# A nanobody against a Dyadobacter GyrI-like domain

The nanobody covers a mixed surface on its target, a GyrI-like domain-containing protein from Dyadobacter. CDR3 lies across strands bearing hydrophobic and acidic side chains, while CDR1 and CDR2 meet the neighbouring loops and helices. All structures here are models, and every binding effect is predicted from them rather than measured.

Target sequence: MTTEPKIEFLEAEPYVAIRQKVSMAEIPTVLPPLISEVFIWMGKENIEGNGAPFFRYLSMDEHSNLIVDVGVPTKTKVNGDNRIISRAFPEGDYAVLTFTGDYKNLRQAHISLDEWIIQNGYKDRGVMDDGELVGCRVELYVSDPAAEPEPEKWVTELCILIEKA

Starting nanobody: QVQLVESGGGLVQAGGSLRLSCAASGSSLSNYVDGWYRQAPGKQRELVAAIRWGGFINYADSVKGRFTISRDNAKNTVYLQMNSLKPGDTAVYYCNLKLYRLRRSTDYWGQGTQVTVSS

Here is the predicted structure of the unmutated complex.
């Protein structure tokens, strides 16, 4: 189940993350534990989160591995360390959609949002990160799956940085 | 409509215990950061304890080791077990549910329950 897509202007927002290279097949096993690692690090550093945990898909390399930031928004920019990086969601227009249901259906939600973006005259916007052109396609995990045993009730927000085509 | 009802406050001798409850209706707790705050007269409201995504818990330094926050998702209820109470714990205690949506937050507050700790 999805909401109708819309465009929202969102301000830049700092986050801390672990940047992980993964294949598509590795996502379900490799990425979720990193959320806990970030929260544990934030607790040790007395850093308060300012949002749901997320995956930000940045790019695909020449070997078809994805580069993903697994992270948590923070109220202010904080310094990371040699494993936890500090970045920000770019300010700009985002195509946004709320999906309710099992994660196995997120692919269809992404396809629907991508079609809506094109139909409305937009495209994904790239931004520079350390000399690389990367995207800002974000899955925000509003529901805690450990606290909601019914996958059909899980709430996930999709936010994609866009610009006029 | 999210509605929050606190209970379990009262008068207790120093060293005693109380258990606060916050029953939520109108939404599941799984979408929220669940928290307890307190406010003493003439002071700002302060965080006491919170349960975040993944069950990660934060406590104010002043209550660590004495207070325990917990959640019963089936009963849609958040608890605060308060042990070894001190007169400095005297305050109105508020239940809070914080919803993050599109990188913004909305707070839902209960009416508060008075906790008074006598020497």
């Amino acid at each position: 189940m999805t909401t109708e897509p819309k465009i929202e202007f969102l301000e830049a927002e700092p986050y801390v993350a672990i940047r992980q290279k993964v294949s598509m097949a590795e996502i379900p096993t490799v990425l979720p534990p990193l959320i806990s690692e970030v929260f544990i690090w934030m607790g040790k550093e007395n850093i308060e989160g300012n949002g749901a945990p997320f995956f930000r898909y940045l790019s695909m390399d020449e070997h078809s591995n994805l580069i993903v930031d697994v992270g948590v928004p923070t109220k202010t920019k904080v310094n990371g360390d040699n494993r936890i990086i500090s970045r920000a969601f770019p300010e700009g227009d985002y195509a946004v959609l709320t999906f309710t249901g099992d994660y196995k259906n997120l692919r269809q939600a992404h396809i629907s949002l991508d079609e809506w973006i094109i139909q409305n005259g937009y495209k994904d916007r790239g931004v520079m990160d350390d000399g690389e052109l990367v995207g800002c396609r974000v899955e925000l995990y509003v529901s805690d799956p450990a606290a909601e045993p019914e996958p059909e009730k899980w709430v996930t927000e999709l936010c994609i940085l866009i610009e006029k085509a | 409509q999210v509605q929050l009802v606190e209970s379990g406050g009262g008068l207790v001798q120093a060293g005693g215990s109380l258990r606060l409850s916050c029953a939520a209706s109108g939404s599941s707790l799984s979408n929220y950061v669940d928290g307890w705050y307190r406010q003493a007269p003439g002071k700002q409201r302060e965080l006491v304890a919170a349960i975040r995504w993944g069950g990660f818990i934060n406590y104010a330094d002043s209550v660590k080791g004495r207070f325990t926050i917990s959640r019963d998702n089936a009963k849609n209820t958040v608890y605060l077990q308060m042990n070894s109470l001190k007169p400095g714990d005297t305050a109105v205690y508020y239940c809070n549910l914080k919803l993050y949506r599109l990188r913004r937050s909305t707070d839902y507050w209960g009416q508060g329950t008075q906790v008074t700790v006598s020497s």

Numbering runs sequentially along each chain, without an antibody scheme. Mutations are always in the binder.

## Trial 1: CDR1 and CDR3

If V33T, L99Y and R103G are made, binding to the target is likely to be better. Y99 packs against target V142, which leucine only grazes. G103 gives up arginine's salt bridge to target E13, hydrogen bond to E11 and packing on L10 and F89, but its backbone bonds to E13, as does binder Y100. Position 33 has no steady contact either way. CDR3 may settle more comfortably, though no single mutation can be credited. All three are carried forward.

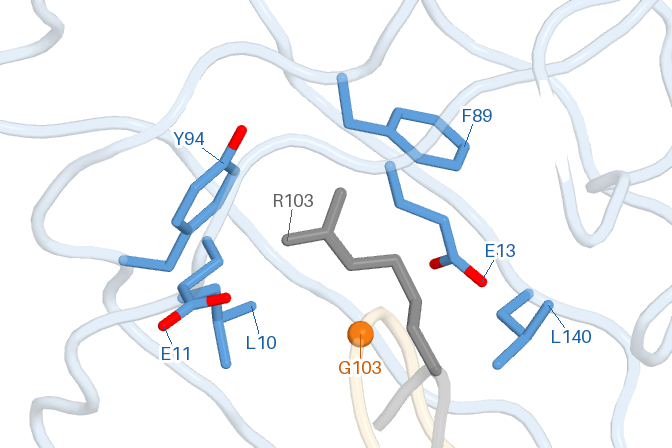
R103G near target L10, E11, E13 and F89, with the old side chain gray, the new one orange and target residues blue. Here and below, any dashes link polar atoms that lie close in one sampled model; the text goes by what most predictions agree on, which may be fewer bonds.

## Trial 2: all three CDRs

Following N31I, R52H, F56Q and L102I, the target is predicted to be bound far worse than by the running best. I31 trades a hydrogen bond to target S143 for packing, H52 reduces the E48 salt bridge to a hydrogen bond, and Q56 hardly reaches F39. I102 keeps leucine's hydrophobic contacts but loses the backbone bond to target E157. The cause cannot be singled out, and the set is dropped.

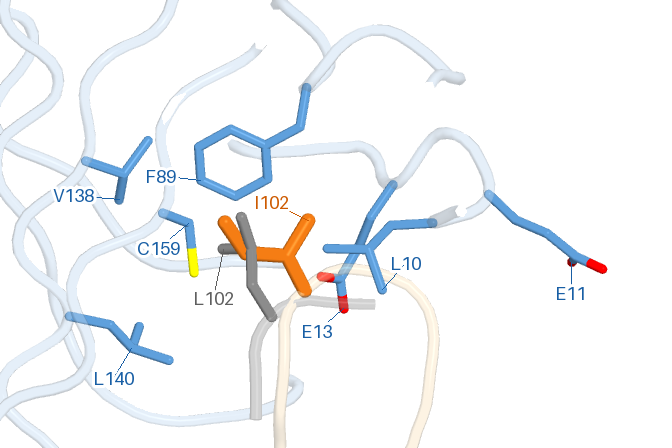
L102I beside target L10, F89, V138 and C159.

## Trial 3: CDR1 and CDR2

The mutant with Y32F, F56I, I57L and N58E shows enhanced predicted binding. I56 packs on target F39 as phenylalanine does, and positions 32 and 57 make no steady contact before or after. E58 brings a like charge close to target E48, and binder W53 loses its packing on I35. These contacts do not explain the gain. All four mutations join the running best.

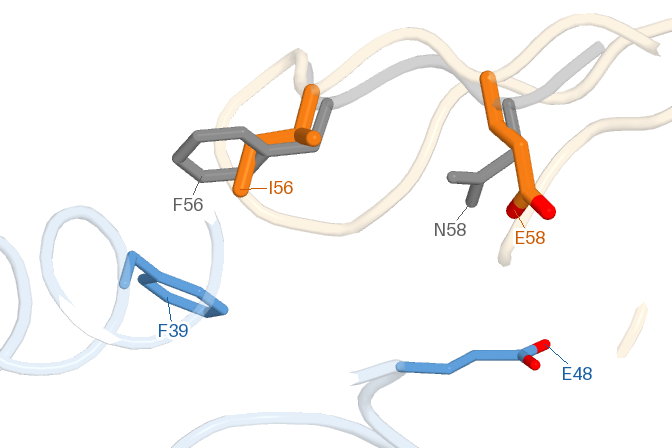
F56I and N58E with target F39 and E48.

## Trial 4: positions 31, 56, 102 and 103

Assessed with N31D, I56T, L102P and G103L, the binder is predicted to fall far short of the running best. No reliable pose emerges, so only the old contacts offer clues. Binder L102 sits among target L10, F89, V138 and C159, and both it and G103 make backbone hydrogen bonds. Proline lacks an amide hydrogen and leucine is less flexible than glycine, so the pair may distort CDR3. Nothing is kept.

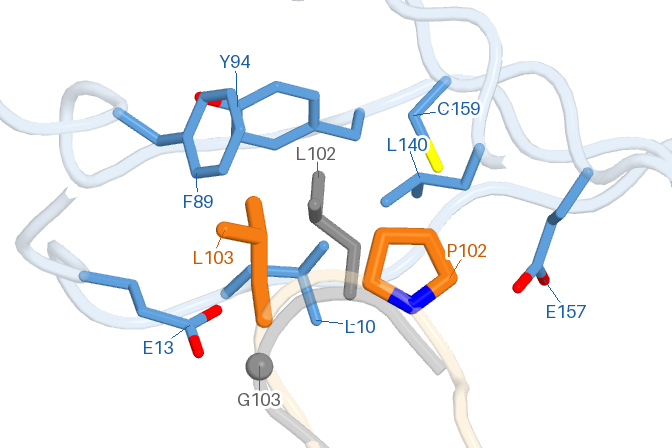
L102P and G103L near target L10, E13, F89 and E157.

## Trial 5: positions 30, 100 and 101

There is reason to expect that S30N, Y100F and R101H make binding weaker. N30 bonds to the backbone of target A147 but loses serine's backbone pairing with D144. F100 still packs on target N50 and G51, but has no hydroxyl to offer E13. H101 forfeits arginine's salt bridges to target E8 and E157, plausibly because it is shorter and mostly uncharged. The running best stands.

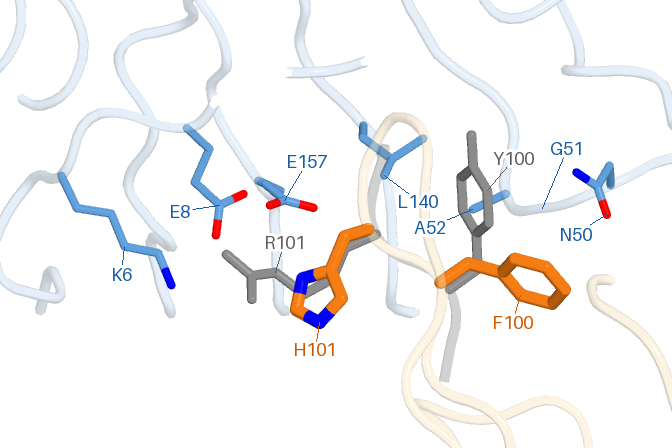
Y100F and R101H with target E8, N50, G51 and E157.

## Trial 6: positions 30, 52, 54 and 100

Against the target, S30D, R52G, G54H and Y100R make for a much worse binder in the prediction, with no dependable pose. In the running best, S30 and G54 both bond to target D144, R52 pairs with E48, and Y100 rests on N50 and G51. With all of these anchors altered at once, blame cannot be assigned, and the set is discarded.

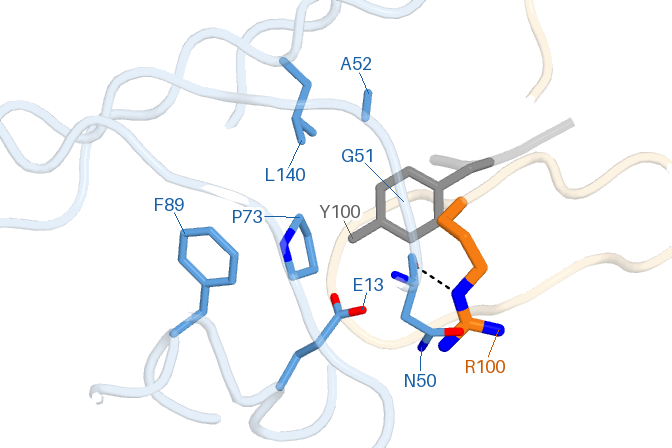
Y100R near target E13, N50, G51 and P73.

## Trial 7: positions 30, 55, 99 and 102

If S30A, G55R, Y99F and L102D are made, binding is likely to be far poorer. The complex again cannot be modelled with confidence. L102D is a reasonable suspect, since it puts a carboxylate where leucine meets hydrophobic target side chains, close to acidic E157. The other mutations may contribute, and none is retained.

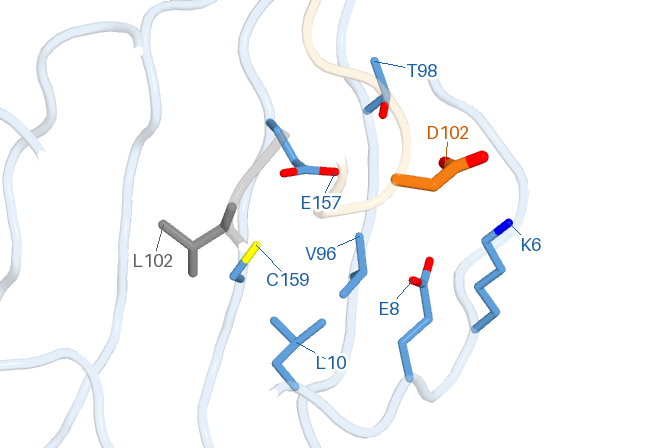
L102D laid onto the earlier design's pose, near target E8, L10, E157 and C159.

## Trial 8: position 102

Following L102I alone, the target should be bound about as well as by the running best, according to the model. Isoleucine packs on the same target residues, L10, F89, V138 and C159, and losing the backbone bond to E157 has no evident cost. Hydrophobic packing seems to matter more here, which suggests that the loss in trial 2 comes mainly from the other mutations. Leucine stays.

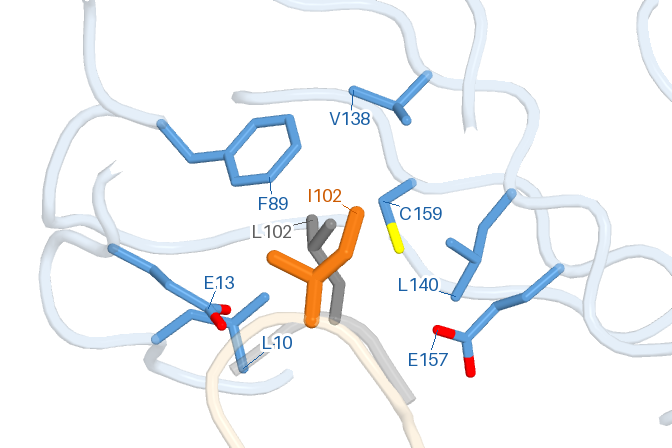
L102I among target L10, F89, V138, E157 and C159.

## Trial 9: position 52

Mutant R52K has enhanced predicted binding. Arginine packs against target E48 and forms a salt bridge with it, whereas lysine makes only glancing contact. Binder Y100 also loses its contacts with target E13 and P73. The contacts do not account for the improvement, but they imply that these interactions are dispensable. K52 is carried forward.

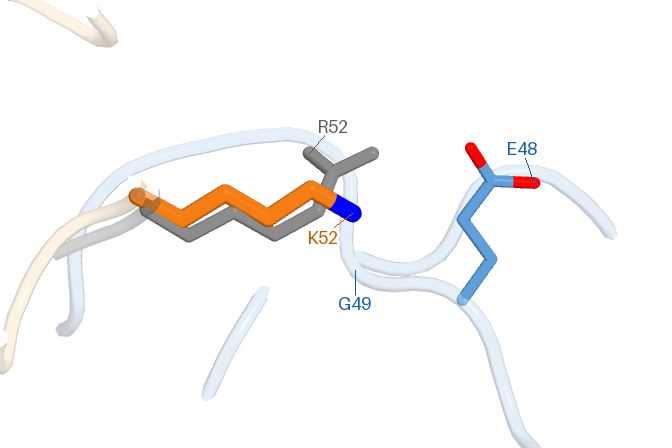
R52K beside target E48 and G49.

## Trial 10: positions 33, 56, 99 and 100

Assessed with T33V, I56F, Y99L and Y100V, the binder is predicted to underperform the running best. V33 stays clear of the target and F56 keeps the F39 contact. L99 only brushes target V142, V100 holds G51 but loses N50, and binder R101 loses its salt bridges to E8 and E157. The tyrosines may both cover the surface and help position R101, so far as a combined change can tell. The mutations are dropped.

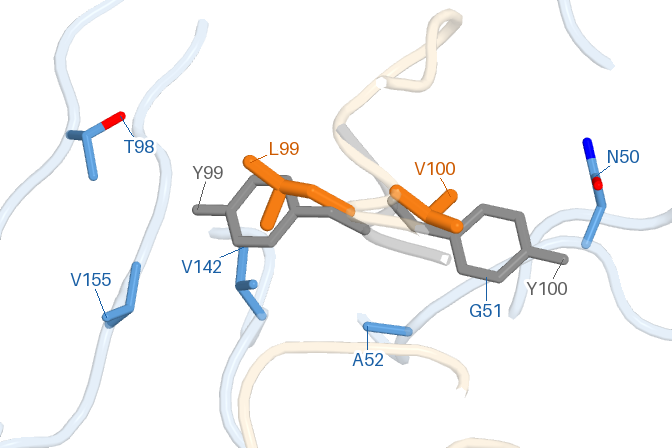
Y100V and Y99L with target N50, G51 and V142.

## Trial 11: positions 28, 30, 99 and 101

There is reason to expect that S28A, S30L, Y99R and R101Y make binding much weaker. A28 loses the hydrogen bond to target E148, and L30 loses its hold on D144, A147 and E148. R99 still packs on target V142. Y101 packs on V142 and E157 without forming salt bridges, and binder R104 lets go of E8. Packing apparently cannot replace the lost polar contacts, and the running best is unchanged.

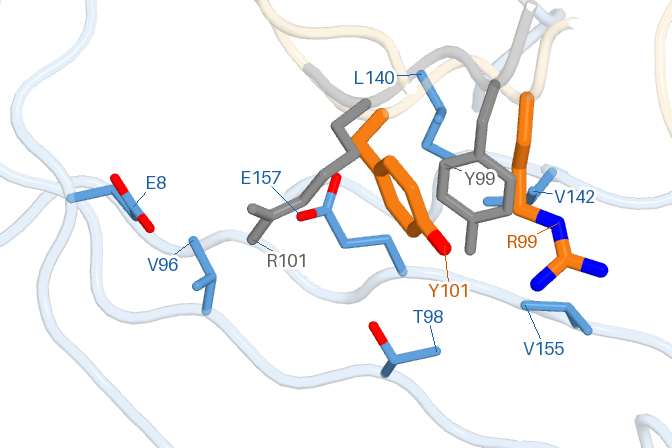
R101Y and Y99R near target E8, V142 and E157.

## Trial 12: position 30

Against the target, S30R makes for a worse binder by prediction. Arginine gains a salt bridge to target E148 but gives up the backbone pairing with D144 and the packing on A147. Binder W53 also loses its bond to the S143 backbone. Serine probably lets CDR1 lie close against this loop, a fit worth more than the added charge pair. S30 stays.

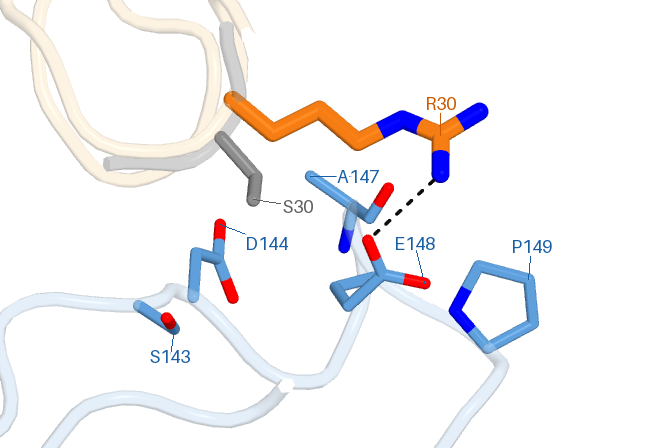
S30R beside target S143, D144, A147 and E148.

## Trial 13: positions 28, 31 and 102

If S28D, N31D and L102K are made, binding is likely to be far poorer. D28 replaces a hydrogen bond to target E148 with a like-charge approach, while D31 keeps the bond to S143. K102 retains leucine's contacts and adds a hydrogen bond to target Y94, but brings a charge into a hydrophobic patch. Repulsion and the cost of shielding that charge from water could both count. The set is rejected.

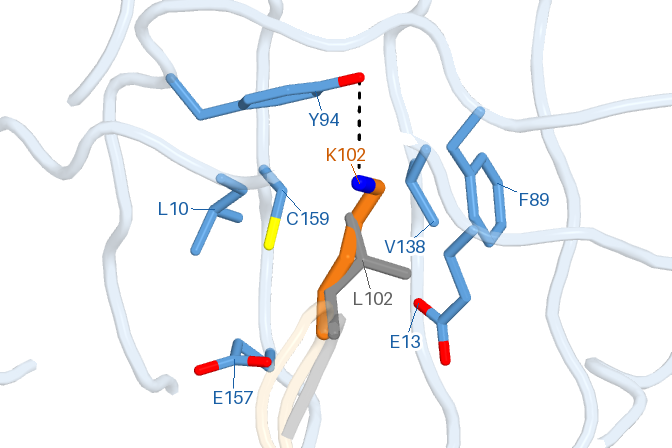
L102K among target L10, F89, Y94, V138 and C159.

## Trial 14: position 54

Following G54D, the target is expected to be bound far worse than by the running best, and no trustworthy pose remains. Glycine bonds through its backbone to target D144, right beside the extensively packed binder W53. A side chain may crowd the site or disfavor the turn, which would also fit G54H in trial 6. Aspartate could additionally repel D144. Glycine is retained.

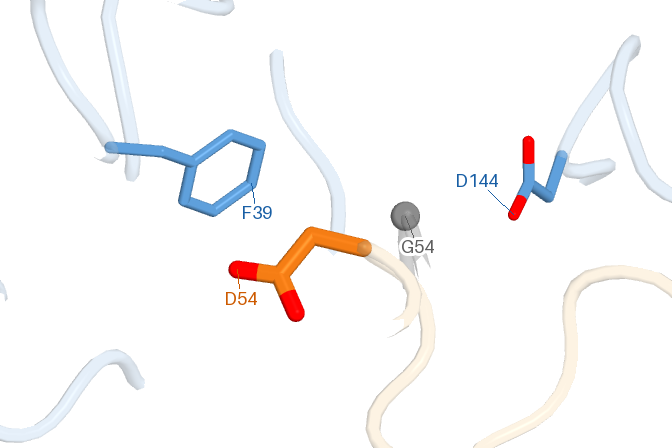
G54D laid onto the earlier design's pose, near target F39 and D144.

## Trial 15: CDR2 and CDR3

The mutant with I56V, Y99N, Y100T and R101K shows greatly diminished predicted binding. V56 loses target F39, N99 scarcely meets V142, and T100 keeps N50 but not G51. K101 preserves the salt bridge to target E157, though not the one to E8. Each new side chain is smaller, so a general thinning of the interface is plausible. None is adopted.

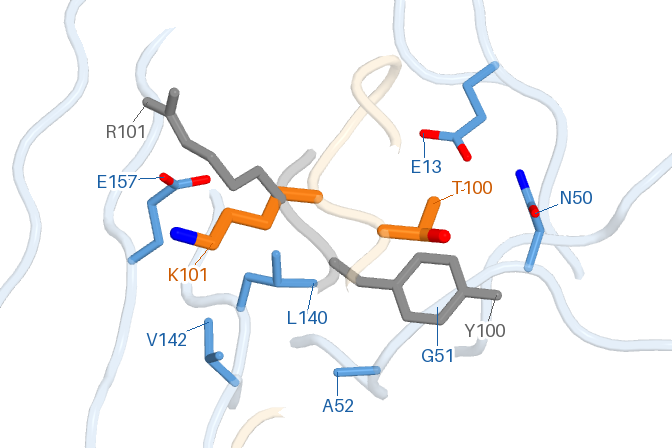
R101K and Y100T with target N50, G51, V142 and E157.

## Trial 16: positions 28, 30 and 99

Assessed with S28K, S30T and Y99P, the binder is predicted to trail the running best by a wide margin. K28 makes no steady contact, despite a charge opposite to that of target E148, serine's partner. T30 loses the pairing with target D144, and P99 leaves V142. Binder W53 also slips from P145, suggesting that the disturbance spreads to CDR2. The running best stands.

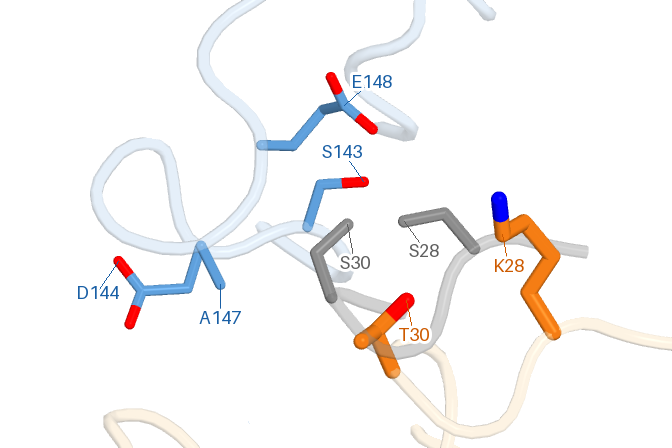
S30T and S28K near target D144, A147 and E148.

## Trial 17: positions 30, 54, 99 and 100

There is reason to expect that S30R, G54L, Y99D and Y100R make binding much weaker, and the pose is too uncertain to interpret. S30R is already unfavorable alone, leucine replaces the glycine that bonds to target D144, and charged residues replace the tyrosines on V142, N50 and G51. Several penalties probably combine, and the set is dropped.

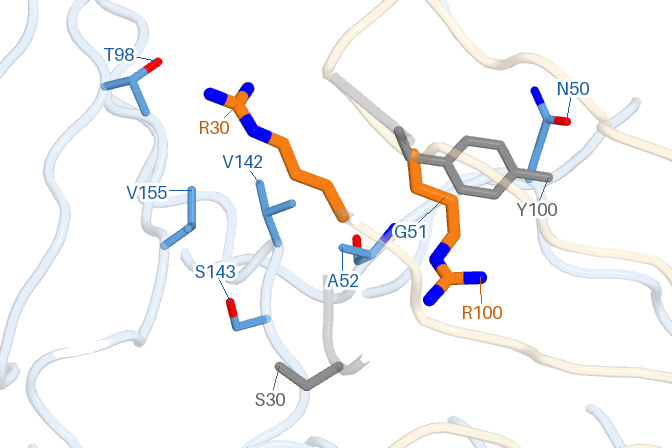
Y100R and S30R with target N50, G51, V142 and S143.

## What the predictions favor

The best design overall comes from trial 9 and carries Y32F, V33T, R52K, F56I, I57L, N58E, L99Y and R103G. It is predicted to bind far better than the start, with a confidently modelled interface.

Final nanobody: QVQLVESGGGLVQAGGSLRLSCAASGSSLSNFTDGWYRQAPGKQRELVAAIKWGGILEYADSVKGRFTISRDNAKNTVYLQMNSLKPGDTAVYYCNLKYYRLGRSTDYWGQGTQVTVSS

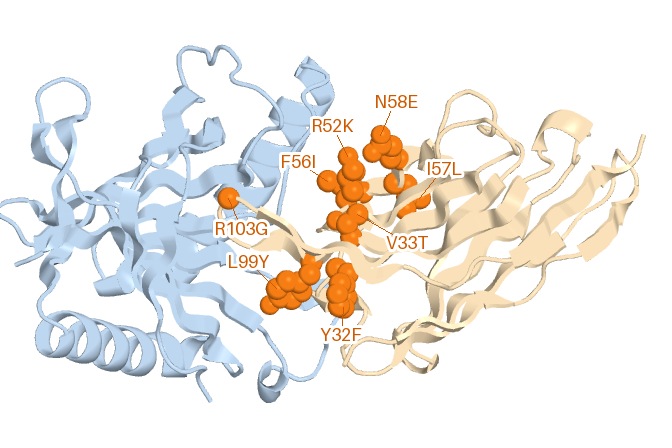
The final complex, with the target pale blue, the binder pale orange and side chains that differ from the start as orange spheres.

Along the target stretch from Y141 to E148, the predictions favor a close fit with backbone hydrogen bonds. Binder S30 and G54, which both bond to D144, have direct support from single mutations. S28 and N31 add hydrogen bonds to target E148 and S143. Binder W53, never varied, packs among I35, F39, P53 and P145, with I56 also resting on F39. At position 52, lysine is favored over arginine for reasons that remain unclear.

In CDR3, the models favor leucine or isoleucine at 102 for the target patch of L10, F89, V138 and C159. On evidence from combined mutations, they also favor tyrosines at 99 and 100, glycine at 103, and arginine at 101 facing target E8 and E157, with the unvaried R104 also pairing with E8.

The changes to avoid are a side chain at 54, a bulkier residue at 30 and, less certainly, charge or proline at 102, an acid at 28, or smaller residues at 99 and 100. On this acidic surface, an extra salt bridge is not predicted to repay the loss of a close backbone fit.